Target, prefoldin subunit 4 from Entelegynae: MTSKTENDMHVSFEDQQKINKFARHNARLDDIIEELKSKEHELQALEDAESDLMLSMDKDKISYRIGDVFAFISIDEAQQMLDEKKENVNLEAKALRDQQESIKQMMSDLKVQLYAKFGNNINLEPE

Starting antibody Fv: VH: EVQLVQSGAEVKKPGSSVKVSCKASGGTLGNWVVSWVRQAPGQGLEWMGGIKATSGATNYAQKFQGRVTITADESTSTAYMELSSLRSEDTAVYYCARRSDNWAYKPIWGQGTLVTVSS VL: NFMLTQPHSVSESPGKTVTISCTRSSGNINGKLKYWYQQRPGSAPTTVIYRHDIRLSGVPDRFSGSIDSSSNSASLTISGLKTEDEADYYCQSSVFSERIIVFGGGTKLTVL

Predicted starting complex, target first:
């Protein structure tokens, strides 16, 4: 893949664009990791809310805040709201994981091209 | 990390009651539901009920309604399950279980308490 | 009320793959499975899968979980079976809509 002896490497405009694209993708991967952590914390909070609802002393109604107004909703309505929020969070997490895999593939393709051309003169490995 | 330590095995006569304890060692019962689950010899897992120690809120499986009482003492970090009017079919290993303080995905189980009901 | 139905037993040879199903009788199973447990004789259950597909730390890669919405079921798949996988396996629901915890009936896995 790499030449051991090359000192005169030319970085074309197209090569610089690939390097910049790789860096942008790497930054986006870092952002996705944090977004996925946030989604996991949200799912755990929803699961804790489900456990609390299981032990509700008010079997027919619970208090729920909507903006500045409290509403009383049934246990079944609260369950439906929690189920819908969980489904939405899971869909968002799946979309992030799919994007993550797409970006990893694009970075892998760029890495192959850049190492094939520049060899030891470039380092694209995380540190 | 919290461990759930249960009271020792018991042998009971039909018609009597048993009270099994579950102590949170290395911490507290926390703000989490403590569940009681039993398993008769050669049988599956069966949920009996649960409690949230901070509020005292409980719920029981319909099968045990009227025979089971679940309580907790925050000062000793101990949950209790009492089953009355014991029958031979109540012979089982009784477990307490709760989530980890740090990780919702990691349940903590007590070691189990064998209750044998025989005449 | 709902039930979680599992096959009573499954068996398969070492090195092969087995799938243990967990079917919810009513209501949507999506987002409602909480754990898969492994239980060896004389021991408390241990968790192998969180929710329907998250493997816990220390659980071999050959364990995996999935959900099939069309059959309203979850599955535990164990590939590359080893004799040490011989155990009882249980699914557990999120408790919510009946305000109870529901376990599957359990599946005895025999590795021949």

The site is largely helical and strongly acidic, with target E40, E47, D48, E50, D52 and D83 accompanying a hydrophobic stretch at L53, M54 and L55. Antibody residues are labeled heavy-chain or light-chain and numbered sequentially along each chain; unlabeled residues belong to the target. All structures and changes in binding are computational predictions, unconfirmed by measurement.

The starting design forms salt bridges from heavy-chain K52 to D52, heavy-chain R99 to D48, light-chain K32 to D83, and light-chain R51 to E40 and E47. Heavy-chain V33, A57 and N59 surround L55, while heavy-chain W47 and light-chain V95 cover M54. Each trial modifies the working design, the best variant up to that point.

Trial 1 combines heavy-chain V33→A and R99→H with light-chain I101→L. The variant's predicted affinity sinks far below that of the working design. No reliable complex emerges, so any explanation rests on the old contacts. Alanine offers less surface than valine to S51 and L55, and histidine, short and mostly neutral, is unlikely to preserve the salt bridge to D48. Light-chain I101 only grazes M54 beforehand.

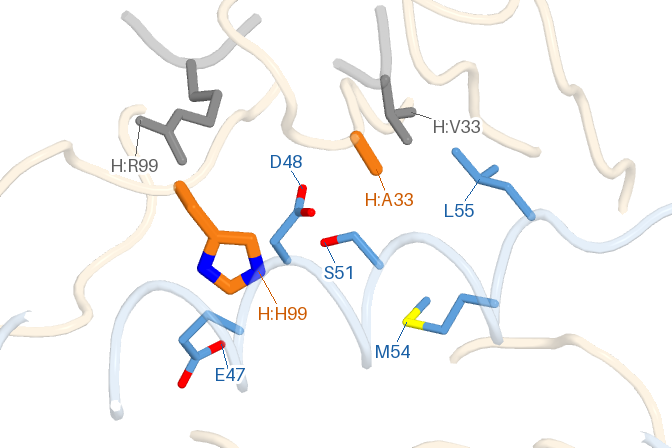
Heavy-chain V33→A and R99→H near D48, S51 and L55, with old side chains gray, new ones orange and target residues blue. Dashes in these pictures mark polar contacts in a single prediction; some don't hold up in repeat predictions, and the text doesn't count them.

Trial 2 pairs heavy-chain T58→S with light-chain I54→F. Against the target, the variant is predicted to perform about on par with the working design. Heavy-chain residue 58 stays at the margin of L55, with serine also brushing M57, and neither side chain at light-chain position 54 engages the target consistently. Their peripheral placement probably explains the tolerance. Neither substitution is kept.

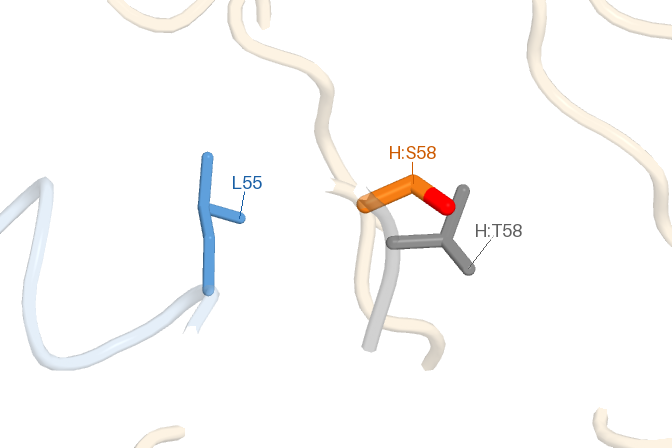
Heavy-chain T58→S beside target L55.

In trial 3, heavy-chain A104→G with light-chain R51→N and R99→S has little effect on computed binding. Glycine gives up packing against Q44, asparagine loses L43 and the salt bridges to E40 and E47, and serine drops faint contacts with L53, M54 and I75. The antibody shifts, however, letting light-chain K34 pair with E47 and light-chain I101 take over from V95 against target M54. These replacements may offset the losses. The working design is unchanged.

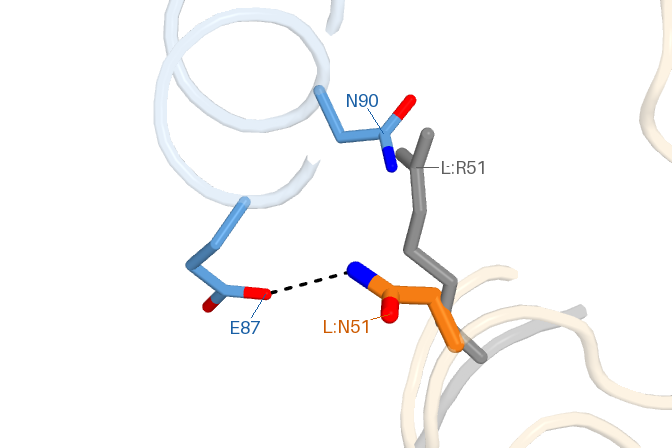
Light-chain R51→N near E87 and N90, with the old binder superimposed on the new pose.

Trial 4 introduces heavy-chain G50→Y, T58→Y and N59→F. When these are modeled, the complex is severely destabilized and has no dependable geometry. All three CDR-H2 positions originally border L55, and the asparagine also hydrogen-bonds to the M54 backbone. A phenylalanine side chain cannot make that bond, and a ring in place of glycine may crowd L55, although the individual effects are unresolved.

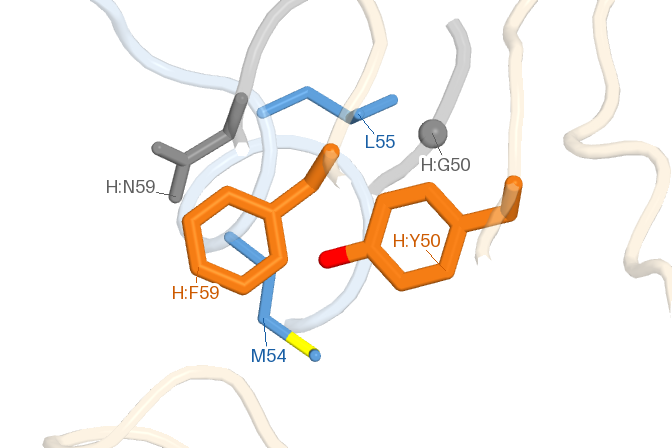
Heavy-chain G50→Y and N59→F beside M54 and L55.

For trial 5, heavy-chain K52→I with light-chain K32→D and F96→Y, the computed reading is a large loss in affinity. The variant cannot be placed with confidence. It lacks the lysines that pair with D52 and D83, and the new aspartate may repel D83. Tyrosine also adds a hydroxyl to a ring that lies against E50, L53 and Q79, where burying a polar group could be costly.

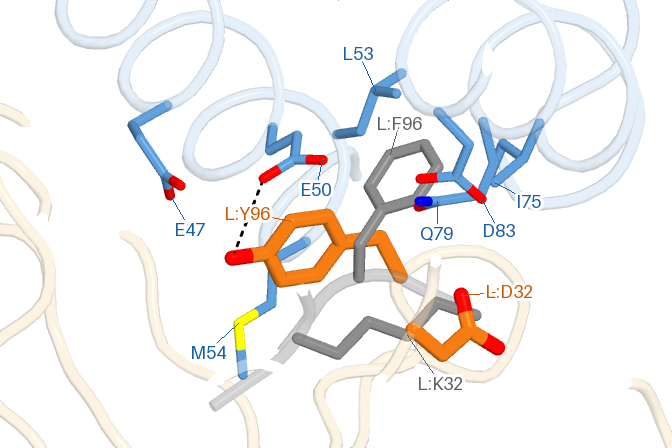
Light-chain F96→Y and K32→D with E50, L53, Q79 and D83.

In trial 6, heavy-chain A57→V with light-chain R99→L and I100→E is expected to weaken binding greatly. No well-defined binding mode remains. Branched valine may fit poorly where alanine meets L55, and glutamate brings negative charge close to M54 on an already acidic surface. Loss of the arginine alone is a less likely cause, since serine is tolerated there in trial 3.

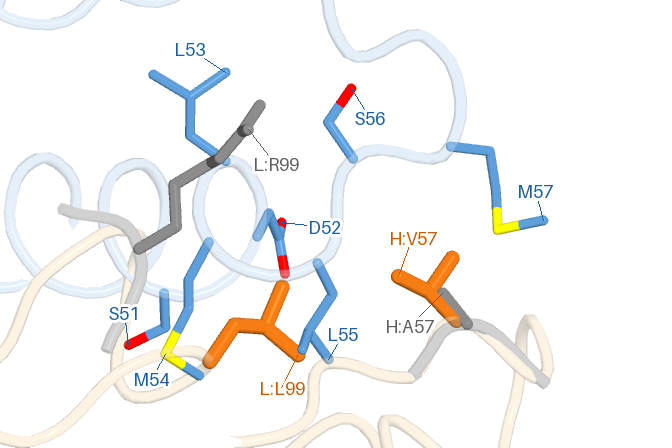
Light-chain R99→L and heavy-chain A57→V near L53, M54 and L55, with the variant superimposed on the earlier pose.

Trial 7 pairs heavy-chain K52→V with light-chain Y50→W. Predicted affinity falls far below that of the working design, and the bound structure is uncertain. As in trial 5, a nonpolar residue replaces the partner of D52. The framework tyrosine both rests against and hydrogen-bonds to E47, an arrangement that the larger indole may be unable to copy. The starting sequence remains the working design.

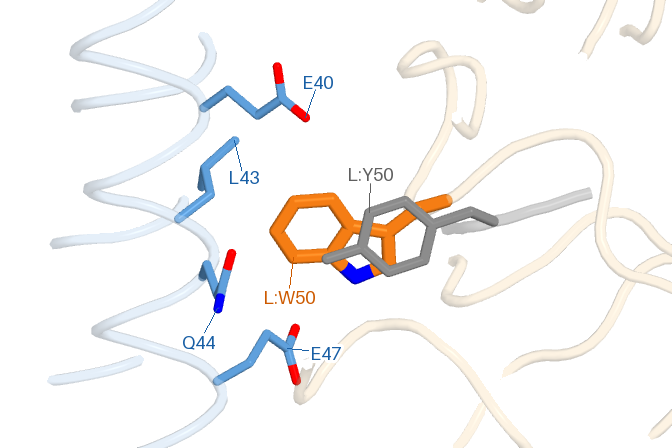
Light-chain Y50→W among E40, L43, Q44 and E47.

Trial 8 combines heavy-chain W103→S with light-chain I100→V. The variant is predicted to perform better against the target than the working design. Direct contacts change little: serine grazes Q44 where tryptophan has no stable partner, and valine loses a slight contact with M54. The antibody repositions, however, so that the heavy-chain A104 backbone hydrogen-bonds to Q44 and heavy-chain Y105 to E40, while light-chain R51 leaves E40, L43 and E47. Removing a bulky ring may let CDR-H3 settle against the helix, though neither substitution is tested alone. Both are carried forward.

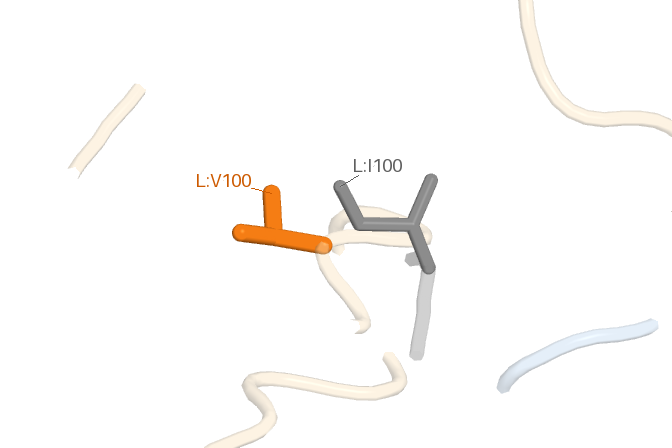
Light-chain I100→V, with the old binder superimposed on the new pose and no target residue close enough to draw.

In trial 9, heavy-chain S100→D and S103→N with light-chain F96→L leave predicted binding about the same. Heavy-chain position 100 still lacks a lasting contact, and asparagine brushes Q44 much as serine does. Leucine keeps M54 and a backbone hydrogen bond to Q79 while exchanging E50 for packing against L53, I75 and Q79. The contacts do not explain why this broader fit brings no net gain. The set is not retained.

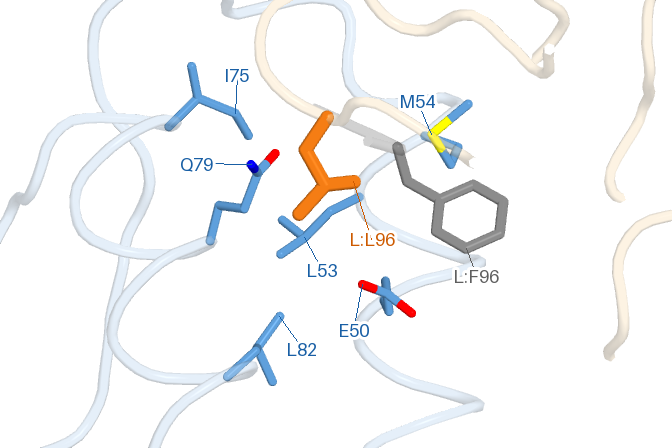
Light-chain F96→L among L53, M54, I75 and Q79.

Trial 10 pairs light-chain S94→L with F96→L. When these are modeled, the complex is stabilized. Light-chain L94 reaches E50 and M54, which serine does not engage, and light-chain L96 nestles among E50, L53, M54, I75 and Q79. Heavy-chain R99 gains a hydrogen bond to Q44, although heavy-chain Y105 releases E40 and light-chain K34 loses its salt bridge to E47. Given trial 9, the benefit plausibly comes from light-chain L94 or from the two leucines covering the hydrophobic patch together. Both enter the working design.

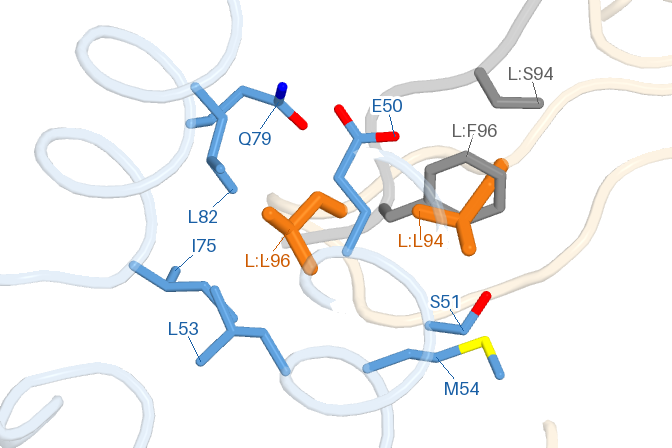
Light-chain S94→L and F96→L with E50, L53, M54, I75 and Q79.

For trial 11, heavy-chain A104→P with light-chain L96→F and I101→T, the prediction is a large loss in affinity. Proline lies against Q44 and E47 but has no amide hydrogen, and the backbone bond to Q44 disappears. Phenylalanine misses I75, and the smaller, polar threonine scarcely reaches M54. Heavy-chain W47 also loses M54, and heavy-chain R99 its bond to Q44. The damage thus appears to span both polar and hydrophobic regions, and the set is discarded.

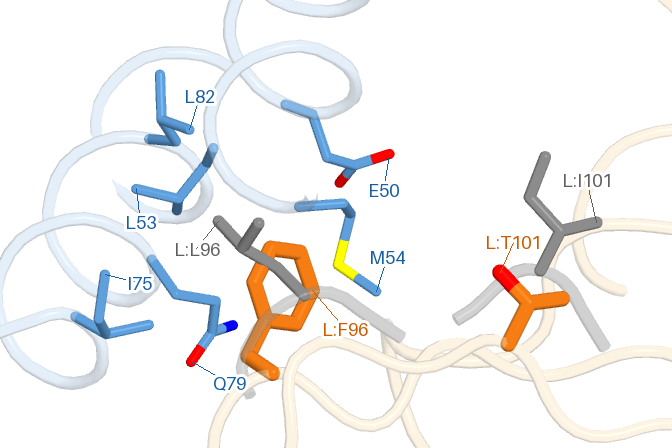
Light-chain L96→F and I101→T near L53, M54, I75 and Q79.

In trial 12, heavy-chain I51→P with light-chain Y50→F is expected to weaken binding sharply. The model yields no trustworthy placement. The isoleucine only skims L55, so proline may act by distorting the CDR-H2 backbone. Phenylalanine keeps the tyrosine ring but lacks the hydroxyl for bonding to E47. Either change could be responsible, and neither is kept.

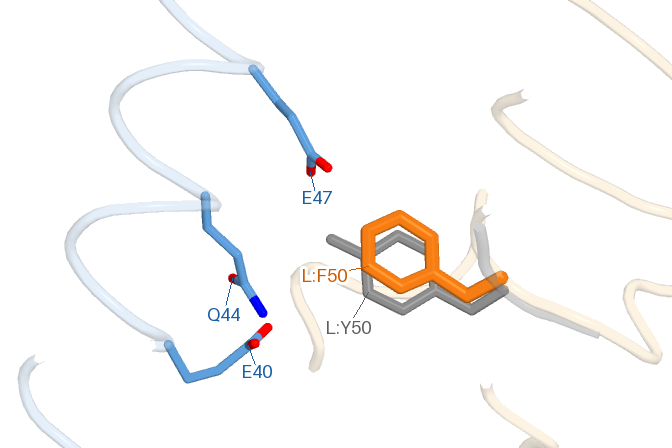
Light-chain Y50→F near E40, Q44 and E47, with the variant superimposed on the earlier pose.

Trial 13 combines heavy-chain W32→K and S103→N with light-chain I29→K. The variant's predicted affinity rises above that of the working design. Where tryptophan merely rests against D48, lysine forms a salt bridge with it and hydrogen-bonds to Q44, a closer chemical match to this polar surface. Heavy-chain N103 bonds to E40 through its backbone, while light-chain K29, previously out of contact, just grazes Q80.

The antibody also shifts, bringing the backbones of heavy-chain S100 and D101 into hydrogen bonds with Q44. In exchange, heavy-chain A104 loses its bond to Q44, light-chain G31 its bond to K86, and light-chain K32 its salt bridge to D83. The new charge pair at D48 is a plausible contributor, but it is not isolated. All three substitutions are carried forward.

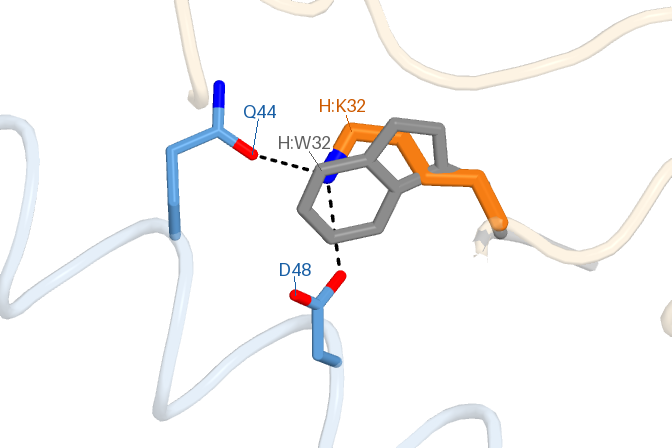
Heavy-chain W32→K beside Q44 and D48, with the old binder superimposed on the new pose.

Trial 14 pairs heavy-chain K32→R with light-chain V100→I. In the model, the variant performs about as well as the working design. Arginine reproduces the interactions of lysine with Q44 and D48, suggesting that either long, positive side chain serves. Isoleucine, like valine, stays at the fringe of M54, which hints that the heavy-chain change matters more in trial 8. Neither substitution is adopted.

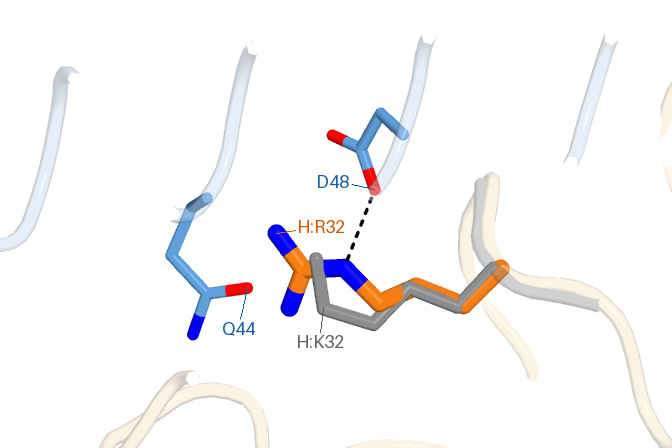
Heavy-chain K32→R beside Q44 and D48.

In trial 15, heavy-chain K32→T, V33→W and R99→Y weaken predicted binding. Threonine no longer holds the target, and tyrosine engages only E47, so both positions lose their links to Q44 and D48. The backbone bonds from heavy-chain S100, D101 and N103 also disappear. Tryptophan adds M54 to the S51 and L55 contacts of valine, but the extra packing apparently cannot compensate. The working design stands.

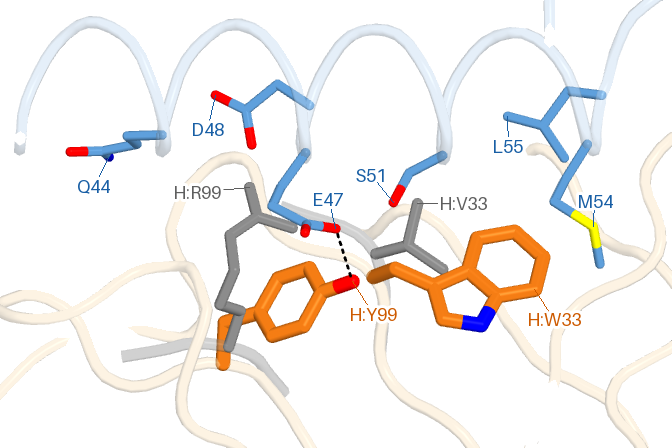
Heavy-chain R99→Y and V33→W with Q44, E47, D48, M54 and L55.

Trial 16 combines heavy-chain T58→Y with light-chain R51→H. The modeled complex is essentially unaffected in stability. Tyrosine remains peripheral to L55, making it a less likely cause of the loss in trial 4. In the working design, light-chain R51 forms salt bridges with D83 and E87 but also lies against the positive K86. Histidine retains only a hydrogen bond to E87, so relief of repulsion may balance the lost attraction. The pair is not kept.

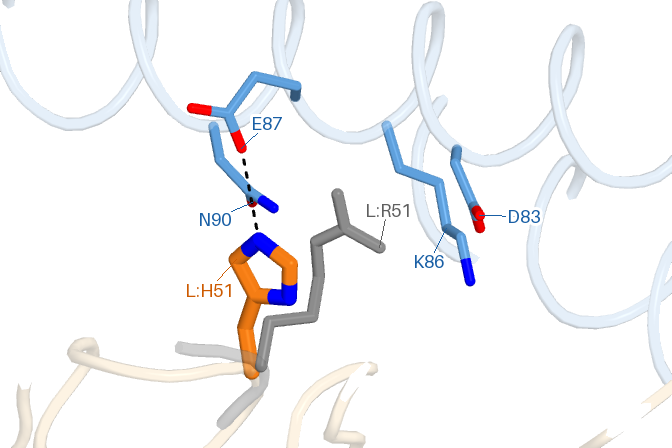
Light-chain R51→H among D83, K86, E87 and N90.

For trial 17, heavy-chain K32→V, R99→K and Y105→E, the computed result is a loss in affinity. Valine gives up Q44 and D48. Lysine preserves the salt bridge from heavy-chain position 99 to D48 but misses Q44 and E47, perhaps because it lacks the broad guanidinium group of arginine. Glutamate forfeits the tyrosine's packing against L43 and its hydrogen bonds to N90 and R97. These effects cannot be separated, and the set is discarded.

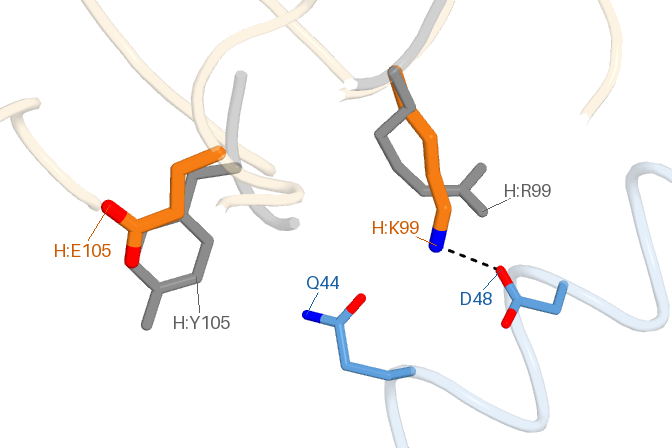
Heavy-chain R99→K and Y105→E with Q44 and D48, the old binder superimposed on the new pose.

The best design overall is the trial 13 variant, which is predicted to bind far better than the start and has a confidently modeled interface. It carries heavy-chain W32→K and W103→N with light-chain I29→K, S94→L, F96→L and I100→V.

Final sequence: VH: EVQLVQSGAEVKKPGSSVKVSCKASGGTLGNKVVSWVRQAPGQGLEWMGGIKATSGATNYAQKFQGRVTITADESTSTAYMELSSLRSEDTAVYYCARRSDNNAYKPIWGQGTLVTVSS VL: NFMLTQPHSVSESPGKTVTISCTRSSGNKNGKLKYWYQQRPGSAPTTVIYRHDIRLSGVPDRFSGSIDSSSNSASLTISGLKTEDEADYYCQSLVLSERVIVFGGGTKLTVL

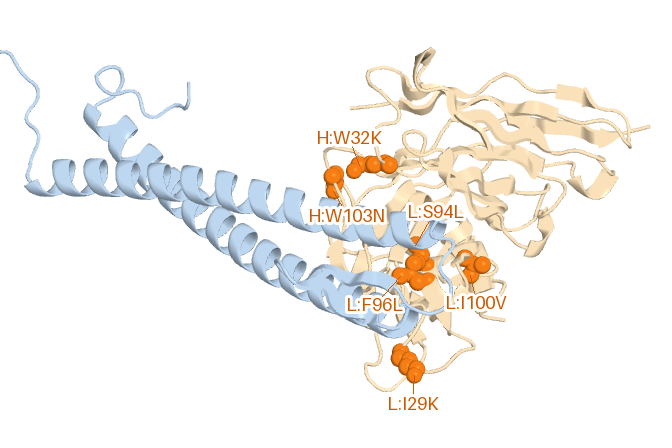
The whole final complex, with the target pale blue, the binder pale orange and side chains that differ from the start as orange spheres.

Along the acidic helix, the predictions favor positive side chains and hydrogen-bond donors: lysine or arginine at heavy-chain 32 and arginine at heavy-chain 99 for Q44 and D48, lysine at heavy-chain 52 for D52, and tyrosine at light-chain 50 for E47. They also favor a CDR-H3 backbone able to bond to E40 and Q44, with a small polar residue at heavy-chain 103 and tyrosine at heavy-chain 105 reaching L43, N90 and R97. Around L53, M54 and I75, the preferred surface is aliphatic, supplied by light-chain L94, L96 and I101, while compact heavy-chain V33, A57 and N59 accommodate L55.

Heavy-chain 58 and light-chain 51 and 54 appear tolerant. Because every trial combines substitutions, the features to avoid are inferred: removing the positive partners of D48 or D52, placing acidic side chains against this acidic surface, replacing light-chain Y50, crowding heavy-chain 50 and 59 with aromatic rings, and introducing proline at heavy-chain 51 or 104.